# Notebook: a nanobody against a DUF4351 domain from Synechococcales

The target is a DUF4351 domain-containing protein from Synechococcales; the sequence shown may be one domain of it. The binder is a nanobody of 119 residues. Both chains are numbered sequentially from their first residue, so binder positions do not follow an antibody numbering scheme.

Target sequence: MVIASIPREEIRHTRAVQDWLAESRQLNRRCGPLSETTTAQIQALPLEQLEALADALLDFHGPADLATWLAANA

Starting binder sequence: QVKLEESGGGLVQAGRSLRLSCAASEHPPENYALGWFRQAPGKERESVAVIELSSDSTSYADSVKGRFTISRDNAKKTLYLQMNSLKPEDTAVYYCAAIDLYDAANVSWGQGTQVTVSS

Structure prediction before any mutation:
Amino acid sequence: MVIASIPREEIRHTRAVQDWLAESRQLNRRCGPLSETTTAQIQALPLEQLEALADALLDFHGPADLATWLAANA
Amino acid sequence: QVKLEESGGGLVQAGRSLRLSCAASEHPPENYALGWFRQAPGKERESVAVIELSSDSTSYADSVKGRFTISRDNAKKTLYLQMNSLKPEDTAVYYCAAIDLYDAANVSWGQGTQVTVSS
Repeated sequence: MVIASIPREEIRHTRAVQDWLAESRQLNRRCGPLSETTTAQIQALPLEQLEALADALLDFHGPADLATWLAANA
Repeated sequence: QVKLEESGGGLVQAGRSLRLSCAASEHPPENYALGWFRQAPGKERESVAVIELSSDSTSYADSVKGRFTISRDNAKKTLYLQMNSLKPEDTAVYYCAAIDLYDAANVSWGQGTQVTVSS
């Protein structure tokens, strides 16, 4: 058996995506429902950008703020 | 896909004003936003000003609030950025963007116009 058969970076990335999606649902009337395409775009972000997006989420007021952030940073 | 063409950039002294224009090839759908972004050399692209088409709601970067104004003329299919009290820090290539708010990966970009603010 290979110890660590799943790469550590992949585990951290998966957690960051899940944490962001969970946090956005708690604040979520600000972002509105996410399309499948937008969700996939977020899932594809590098970990560093997911962490920056998590910080930015606290200041979002609507879906335009998410789309605008993604246009500037992704 | 909307085509966007910026104009109005140039060299300007600090404290002066400049107005950028962005001509769109067609009216974007109401679920879009139009915006201005900028990128200075060696820096990441940043949002400057955005207007949502369905509501005309606007938002601005903190660094430009009170100095820059986004507006549009629907008859001319043109987005504007009025830039007052320009600072050397405003030096960048400015891009117009049309953003699909239902599908954030669907962004149309212009080619950019250079703004250079000298002391």

## The site

The target surface of interest is mostly helical. T37, T38 and Q41 lie on one helical stretch; P63, A64, L66, A67, T68, L70, A71, A72 and N73 lie on another. S35, L45 and A74 are in loops. Small nonpolar residues dominate, with hydroxyl and amide groups among them and no charged side chain in the set.

Structures and binding effects alike are predictions, read from interfaces that a model builds and then scores, and nothing here is measured. The starting binder has no modelled placement reliable enough to read contacts from. It serves as the first template, and each design below changes the best one so far.

## A105->N

This design puts asparagine at A105 in CDR3. Think of A105->N as a predicted downgrade to binding. The template stays as it is.

Neither version has a dependable modelled placement, so contacts cannot explain the drop. Asparagine is larger than alanine and brings a polar amide; that polarity may be what suits the position poorly.

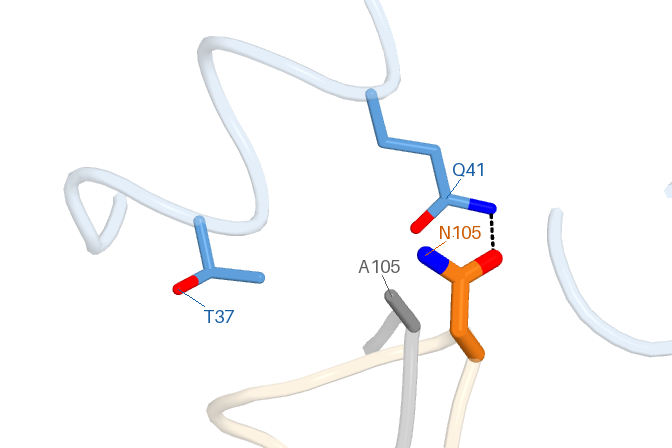
Close-up of A105->N in the binder, with the old side chain gray, the new one orange, and target residues T37 and Q41 blue. Dashes in these pictures mark polar contacts in a single prediction; a bond that most other predictions lack is treated as absent in the text.

## L101->V

This design shortens L101, in CDR3, to valine. Scored the L101->V variant; predicted verdict: beneficial. It becomes the template.

The old leucine has no readable contacts. The new V101 sits against the target's P63 and A64, two small nonpolar residues. A compact nonpolar side chain plausibly suits that surface, though without a "before" picture this is only an inference.

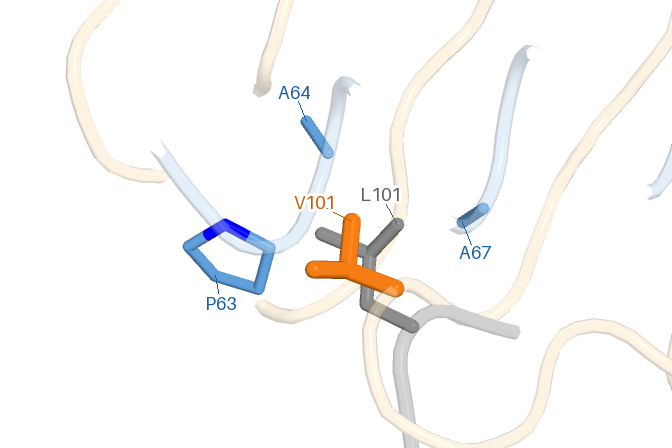
Close-up of L101->V in the binder, with target residues P63, A64 and A67.

## Y102->K

This design replaces the aromatic Y102, in CDR3, with lysine. The variant's affinity for the target is estimated to be close to that of the running best. The template keeps Y102.

In the template, Y102 hydrogen-bonds to the target's S35 through its backbone and lays its side chain against P63. K102 keeps only slight contact with S35 and T38. Since the predicted cost is negligible, those tyrosine contacts seem to contribute little in this template.

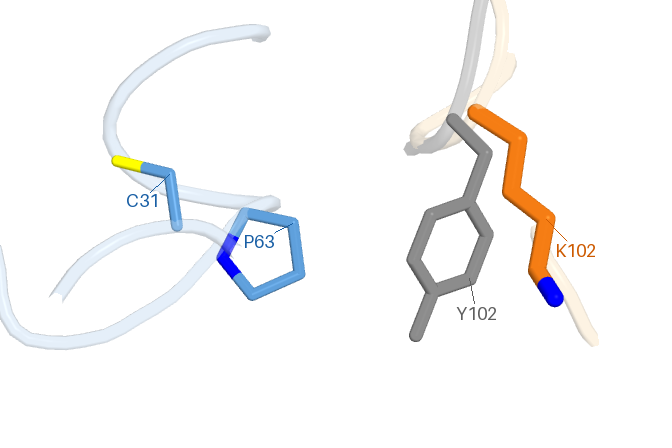
Close-up of Y102->K in the binder, with target residues C31 and P63.

## I99->P

This design puts proline at I99, in CDR3. After I99->P, the binder is predicted to hold on to the target far more loosely than the running best does. The template keeps I99.

I99 rests against the target's A67 and A71. The proline variant has no reliable placement, so its own contacts are unknown. The likely loss is isoleucine's larger nonpolar side chain, which covers the two alanines.

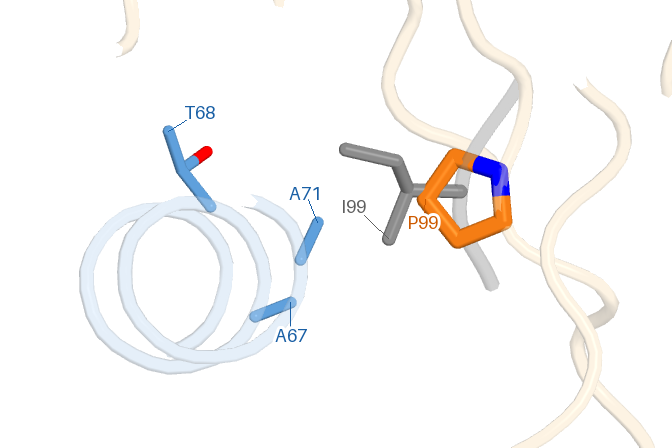
Close-up of I99->P in the binder, laid onto the earlier design's pose, with target residues A67, T68 and A71.

## A104->M

This design extends A104, in CDR3, to methionine. The complex formed by the target and this variant is likely no different in strength from that of the running best. The template keeps A104.

A104 hydrogen-bonds to the target's T38 through its backbone and touches A67 and L70. M104 reaches further, covering T38, P63, L66, A67 and L70, but its backbone bond to T38 is absent and Y102 leaves P63. The gains and losses may offset each other.

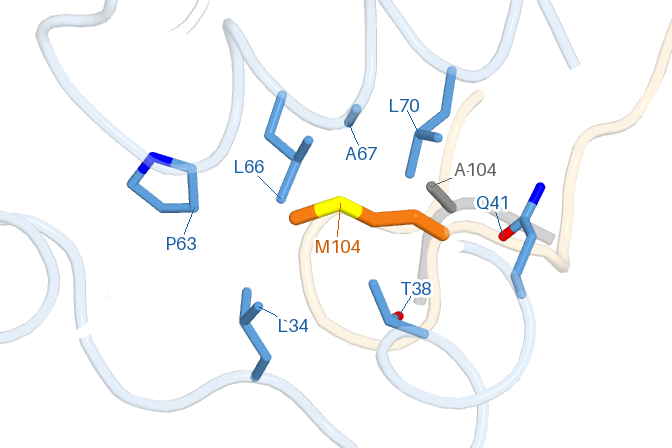
Close-up of A104->M in the binder, with target residues L34, T38, Q41, P63, L66, A67 and L70.

## I99->G + Y102->I

This design strips I99 to glycine and turns Y102 into isoleucine, both in CDR3. Introducing the pair into the binder is predicted to decrease its affinity for the target by a large margin. The template stays.

I99 loses the side chain that lies against the target's A67 and A71. Y102 starts with a backbone hydrogen bond to S35 and contact with P63. Neither new residue can be placed reliably, and the pair does not show how much each change costs.

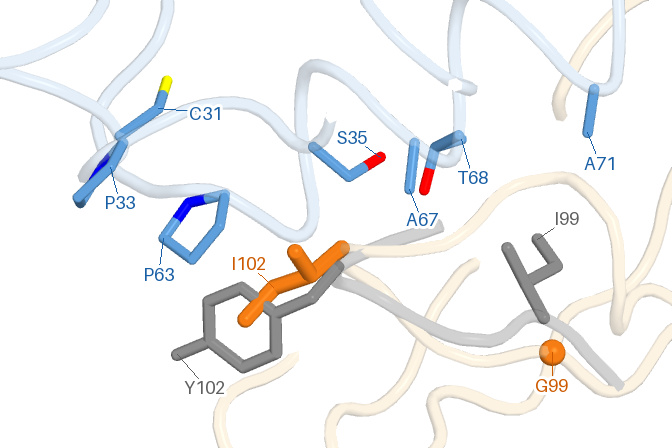
Close-up of Y102->I and I99->G in the binder, laid onto the earlier design's pose, with target residues C31, P33, S35, P63, A67, T68 and A71.

## V101->W + V107->Q

This design makes V101 a tryptophan and V107 a glutamine, both in CDR3. Think of the pair as a large predicted downgrade to binding. The template keeps both valines.

V101 sits against the target's P63 and A64, while V107 only grazes A71. The variant offers no trustworthy contacts. Tryptophan's bulk and glutamine's polarity are both plausible problems, but this design cannot separate them.

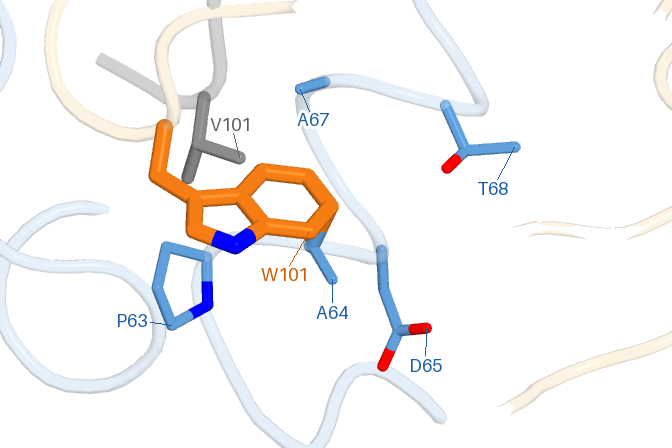
Close-up of V101->W in the binder, with target residues P63, A64, D65, A67 and T68.

## A104->Q

This design puts glutamine at A104. Scored the A104->Q variant; predicted verdict: detrimental. The template keeps A104.

The alanine touches the target's A67 and L70, and its backbone bonds to T38. Q104 has no dependable placement. Methionine, similar in length, is predicted to be tolerated here, so the amide's polarity beside nonpolar neighbors is a more likely problem than length.

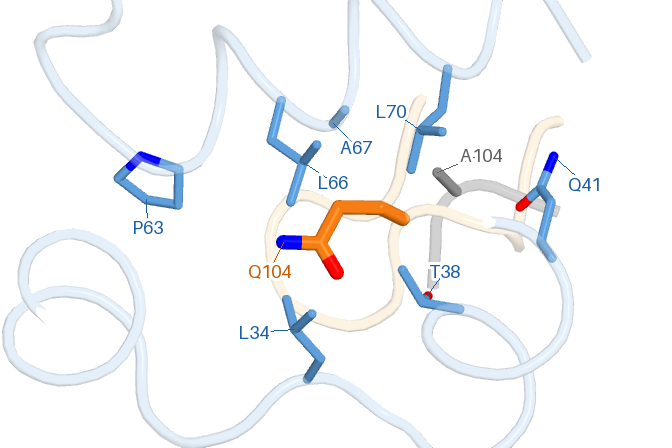
Close-up of A104->Q in the binder, with target residues L34, T38, Q41, P63, L66, A67 and L70.

## A33->V + A104->M

This design enlarges A33, in CDR1, to valine and A104 to methionine. The variant's affinity for the target is estimated to be higher than that of the running best. Both changes enter the template.

A33 has no steady target contact; V33 reaches the target's A64. M104 covers T38, P63, L66, A67 and L70, this time keeping its backbone bond to T38. Elsewhere V101 leaves A64, Y102 leaves P63 and D103 leaves T37. A104->M alone is predicted to be neutral, so V33 probably matters, either by itself or by working with M104. A33->V alone is untested.

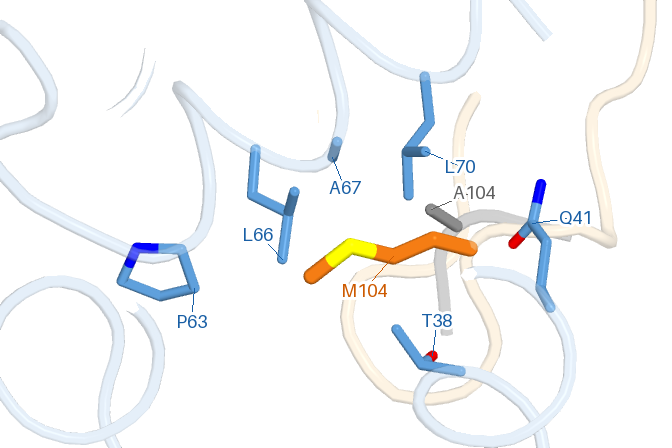
Close-up of A104->M in the binder, with target residues T38, Q41, P63, L66, A67 and L70.

## V50->D

This design puts aspartate at V50, in CDR2. After V50->D, the binder is predicted to hold on to the target far more loosely than the running best does. The template keeps V50.

V50 has only light contact with the target's T68, and D50 cannot be placed with confidence. So small a contact does not account for so large a drop. A negative charge in a largely nonpolar interface is a plausible cause.

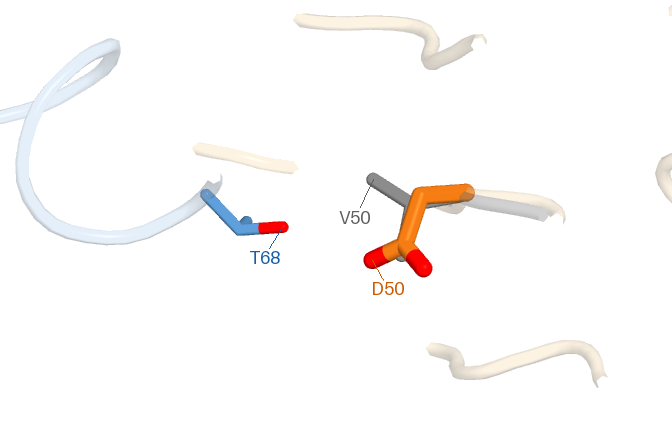
Close-up of V50->D in the binder, laid onto the earlier design's pose, with target residue T68.

## I99->A

This design trims I99 to alanine. The complex formed by the target and this variant is likely much looser than with the running best. The template keeps I99.

I99 covers the target's A67 and A71; A99 has no reliable placement. Alanine is still nonpolar but much smaller, which suggests that the position needs bulk as well as a nonpolar character.

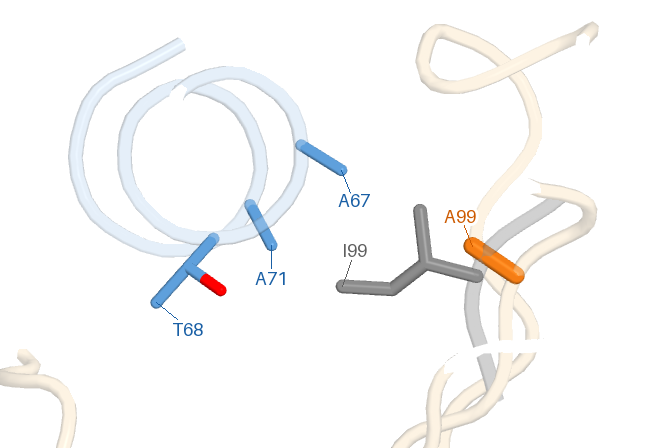
Close-up of I99->A in the binder, laid onto the earlier design's pose, with target residues A67, T68 and A71.

## D103->W

This design swaps D103, in CDR3, for tryptophan. Introducing D103->W is predicted to decrease the binder's affinity for the target by a large margin. The template keeps D103.

D103 hydrogen-bonds to the target's T37. W103 instead lies against S35 and T37, without that bond. Broad aromatic contact appears to be a poor substitute for a small, charged hydrogen-bonding residue beside these hydroxyls.

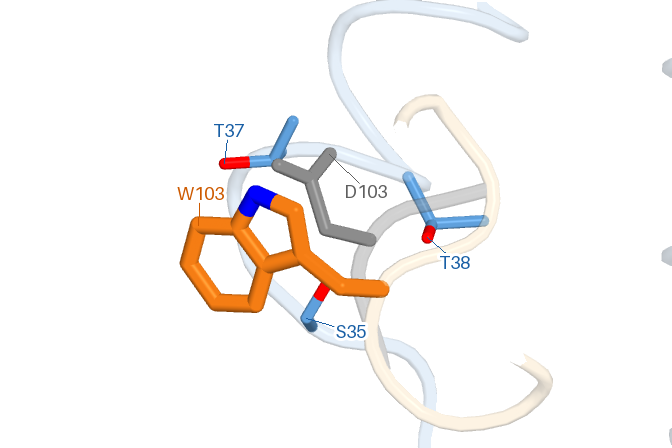
Close-up of D103->W in the binder, with target residues S35, T37 and T38.

## I99->N

This design puts asparagine at I99. Think of I99->N as a large predicted downgrade to binding. The template keeps I99.

The isoleucine's contact with the target's A67 and A71 is again what is at stake, and N99 has no trustworthy placement. A polar amide is a poor match for two alanines, the probable reason for the loss.

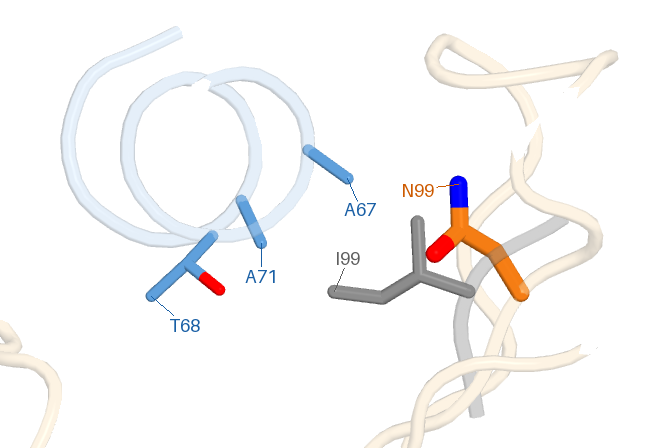
Close-up of I99->N in the binder, laid onto the earlier design's pose, with target residues A67, T68 and A71.

## A105->L

This design enlarges A105 to leucine. Scored the A105->L variant; predicted verdict: beneficial. It becomes the template.

A105 already hydrogen-bonds to the target's Q41 through its backbone. L105 keeps that bond and adds side-chain contact with Q41 and L70. The backbones of V101 and Y102 also gain bonds to T38, and Y102 now touches S35, while I99 leaves A71 and V101 leaves P63. The added nonpolar contact is a likely source of the gain.

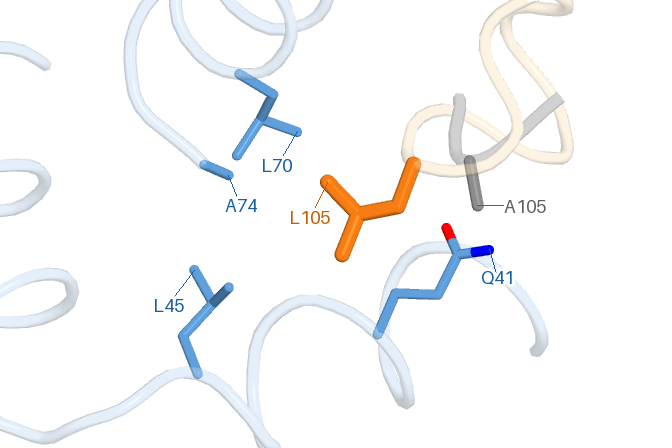
Close-up of A105->L in the binder, with target residues Q41, L45, L70 and A74.

## Y102->D

This design puts aspartate at Y102. The variant's affinity for the target is estimated to be close to that of the running best. The template keeps Y102.

Both residues bond to the target's S35 and T38 through the backbone and touch S35. With the same contacts kept, the aromatic ring seems dispensable.

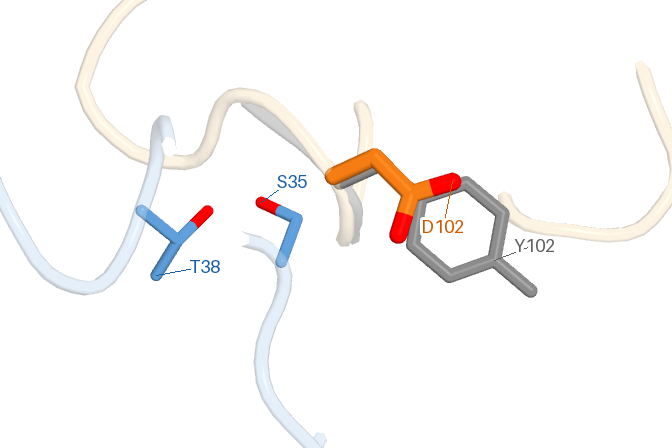
Close-up of Y102->D in the binder, with target residues S35 and T38.

## Y102->N

This design puts asparagine at Y102. After Y102->N, the binder is predicted to hold on to the target about as tightly as the running best does. The template keeps Y102.

Once more the backbone bonds to the target's S35 and T38 remain, as does the contact with S35. A small, uncharged polar side chain seems as acceptable here as a charged one.

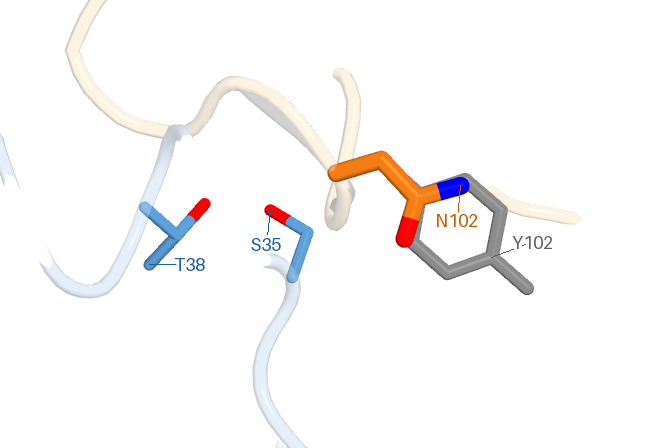
Close-up of Y102->N in the binder, with target residues S35 and T38.

## N106->H

This design puts histidine at N106, in CDR3. The complex formed by the target and this variant is likely looser than with the running best. The template keeps N106.

Both the asparagine and the histidine make only marginal contact with the target's Q41. The contacts do not explain the drop.

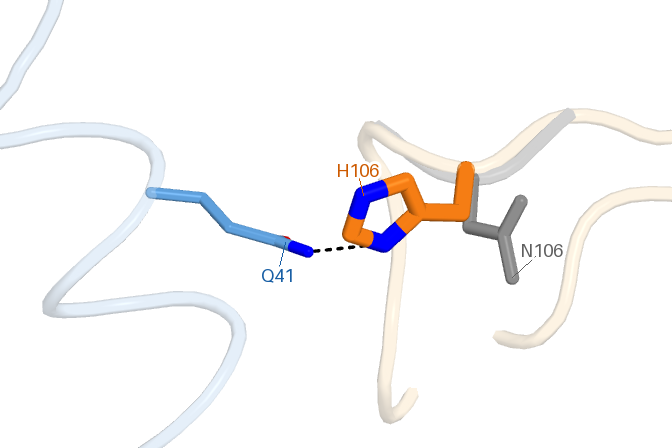
Close-up of N106->H in the binder, with target residue Q41.

## Y102->V

This design puts valine at Y102. Introducing Y102->V is predicted to decrease the binder's affinity for the target by a large margin. The template keeps Y102.

Y102's backbone bonds to the target's S35 and T38 disappear, leaving slight contact. V101 and D103 also lose backbone bonds to T38, and D103 leaves T37. I99 regains A71 and V101 regains P63, evidently without compensating. Lysine, aspartate and asparagine are all tolerated here, so valine's lack of any polar group is a reasonable suspect.

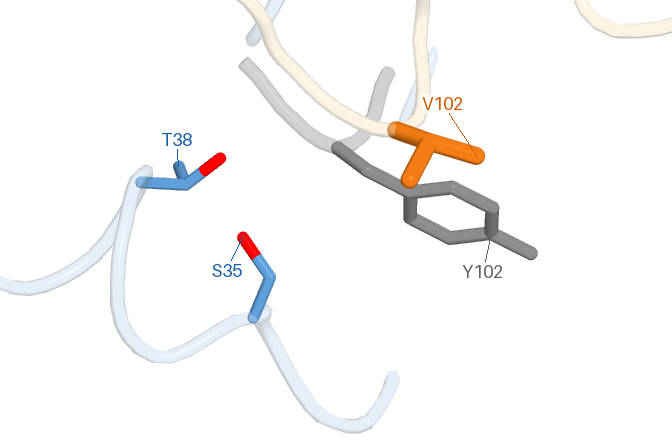
Close-up of Y102->V in the binder, with target residues S35 and T38.

## The overall best

The best design is the template carrying L101->V, A33->V, A104->M and A105->L. It is predicted to bind far better than the starting binder, and its modelled interface is confident.

Final binder sequence: QVKLEESGGGLVQAGRSLRLSCAASEHPPENYVLGWFRQAPGKERESVAVIELSSDSTSYADSVKGRFTISRDNAKKTLYLQMNSLKPEDTAVYYCAAIDVYDMLNVSWGQGTQVTVSS

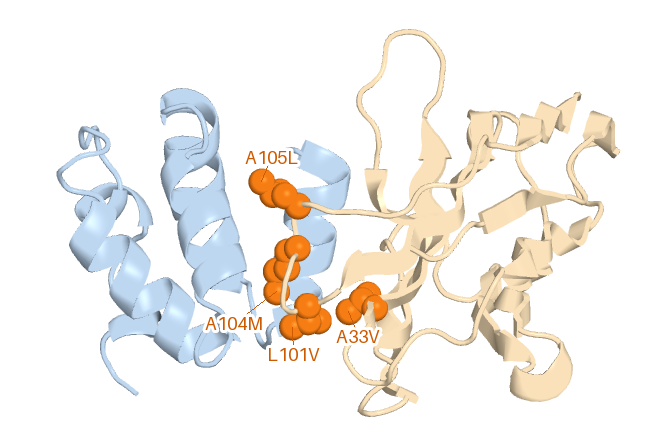
The whole final complex, with the target pale blue, the binder pale orange, and the side chains that differ from the start shown as orange spheres.

## What this target wants from a binder

The predictions favor a nonpolar CDR3 surface against the target's second helical stretch. I99 is the clearest requirement: proline, alanine and asparagine each cost a great deal, and glycine does too in a paired change. Keep a bulky nonpolar side chain there, facing A67. At 104, methionine spans T38, P63, L66, A67 and L70, but its benefit appears only together with V33; glutamine is disfavored. At 105, leucine is favored over alanine, adding contact with Q41 and L70, while asparagine looks unfavorable in the starting binder.

Valine is favored over leucine at 101. Tryptophan there is suspect, but it was tried only alongside V107->Q, so neither change can be blamed alone. V33 meets A64 and probably helps. V50 meets T68, and aspartate there is strongly disfavored.

The T37, T38 and Q41 side asks for hydrogen bonding. In the final model D103 bonds to Q41 and, through its backbone, to T38; tryptophan is a poor replacement. Position 102 accepts tyrosine, lysine, aspartate or asparagine but not valine, so a side chain with some polar character is the safer choice. N106 is better kept than changed to histidine, for reasons the contacts leave open.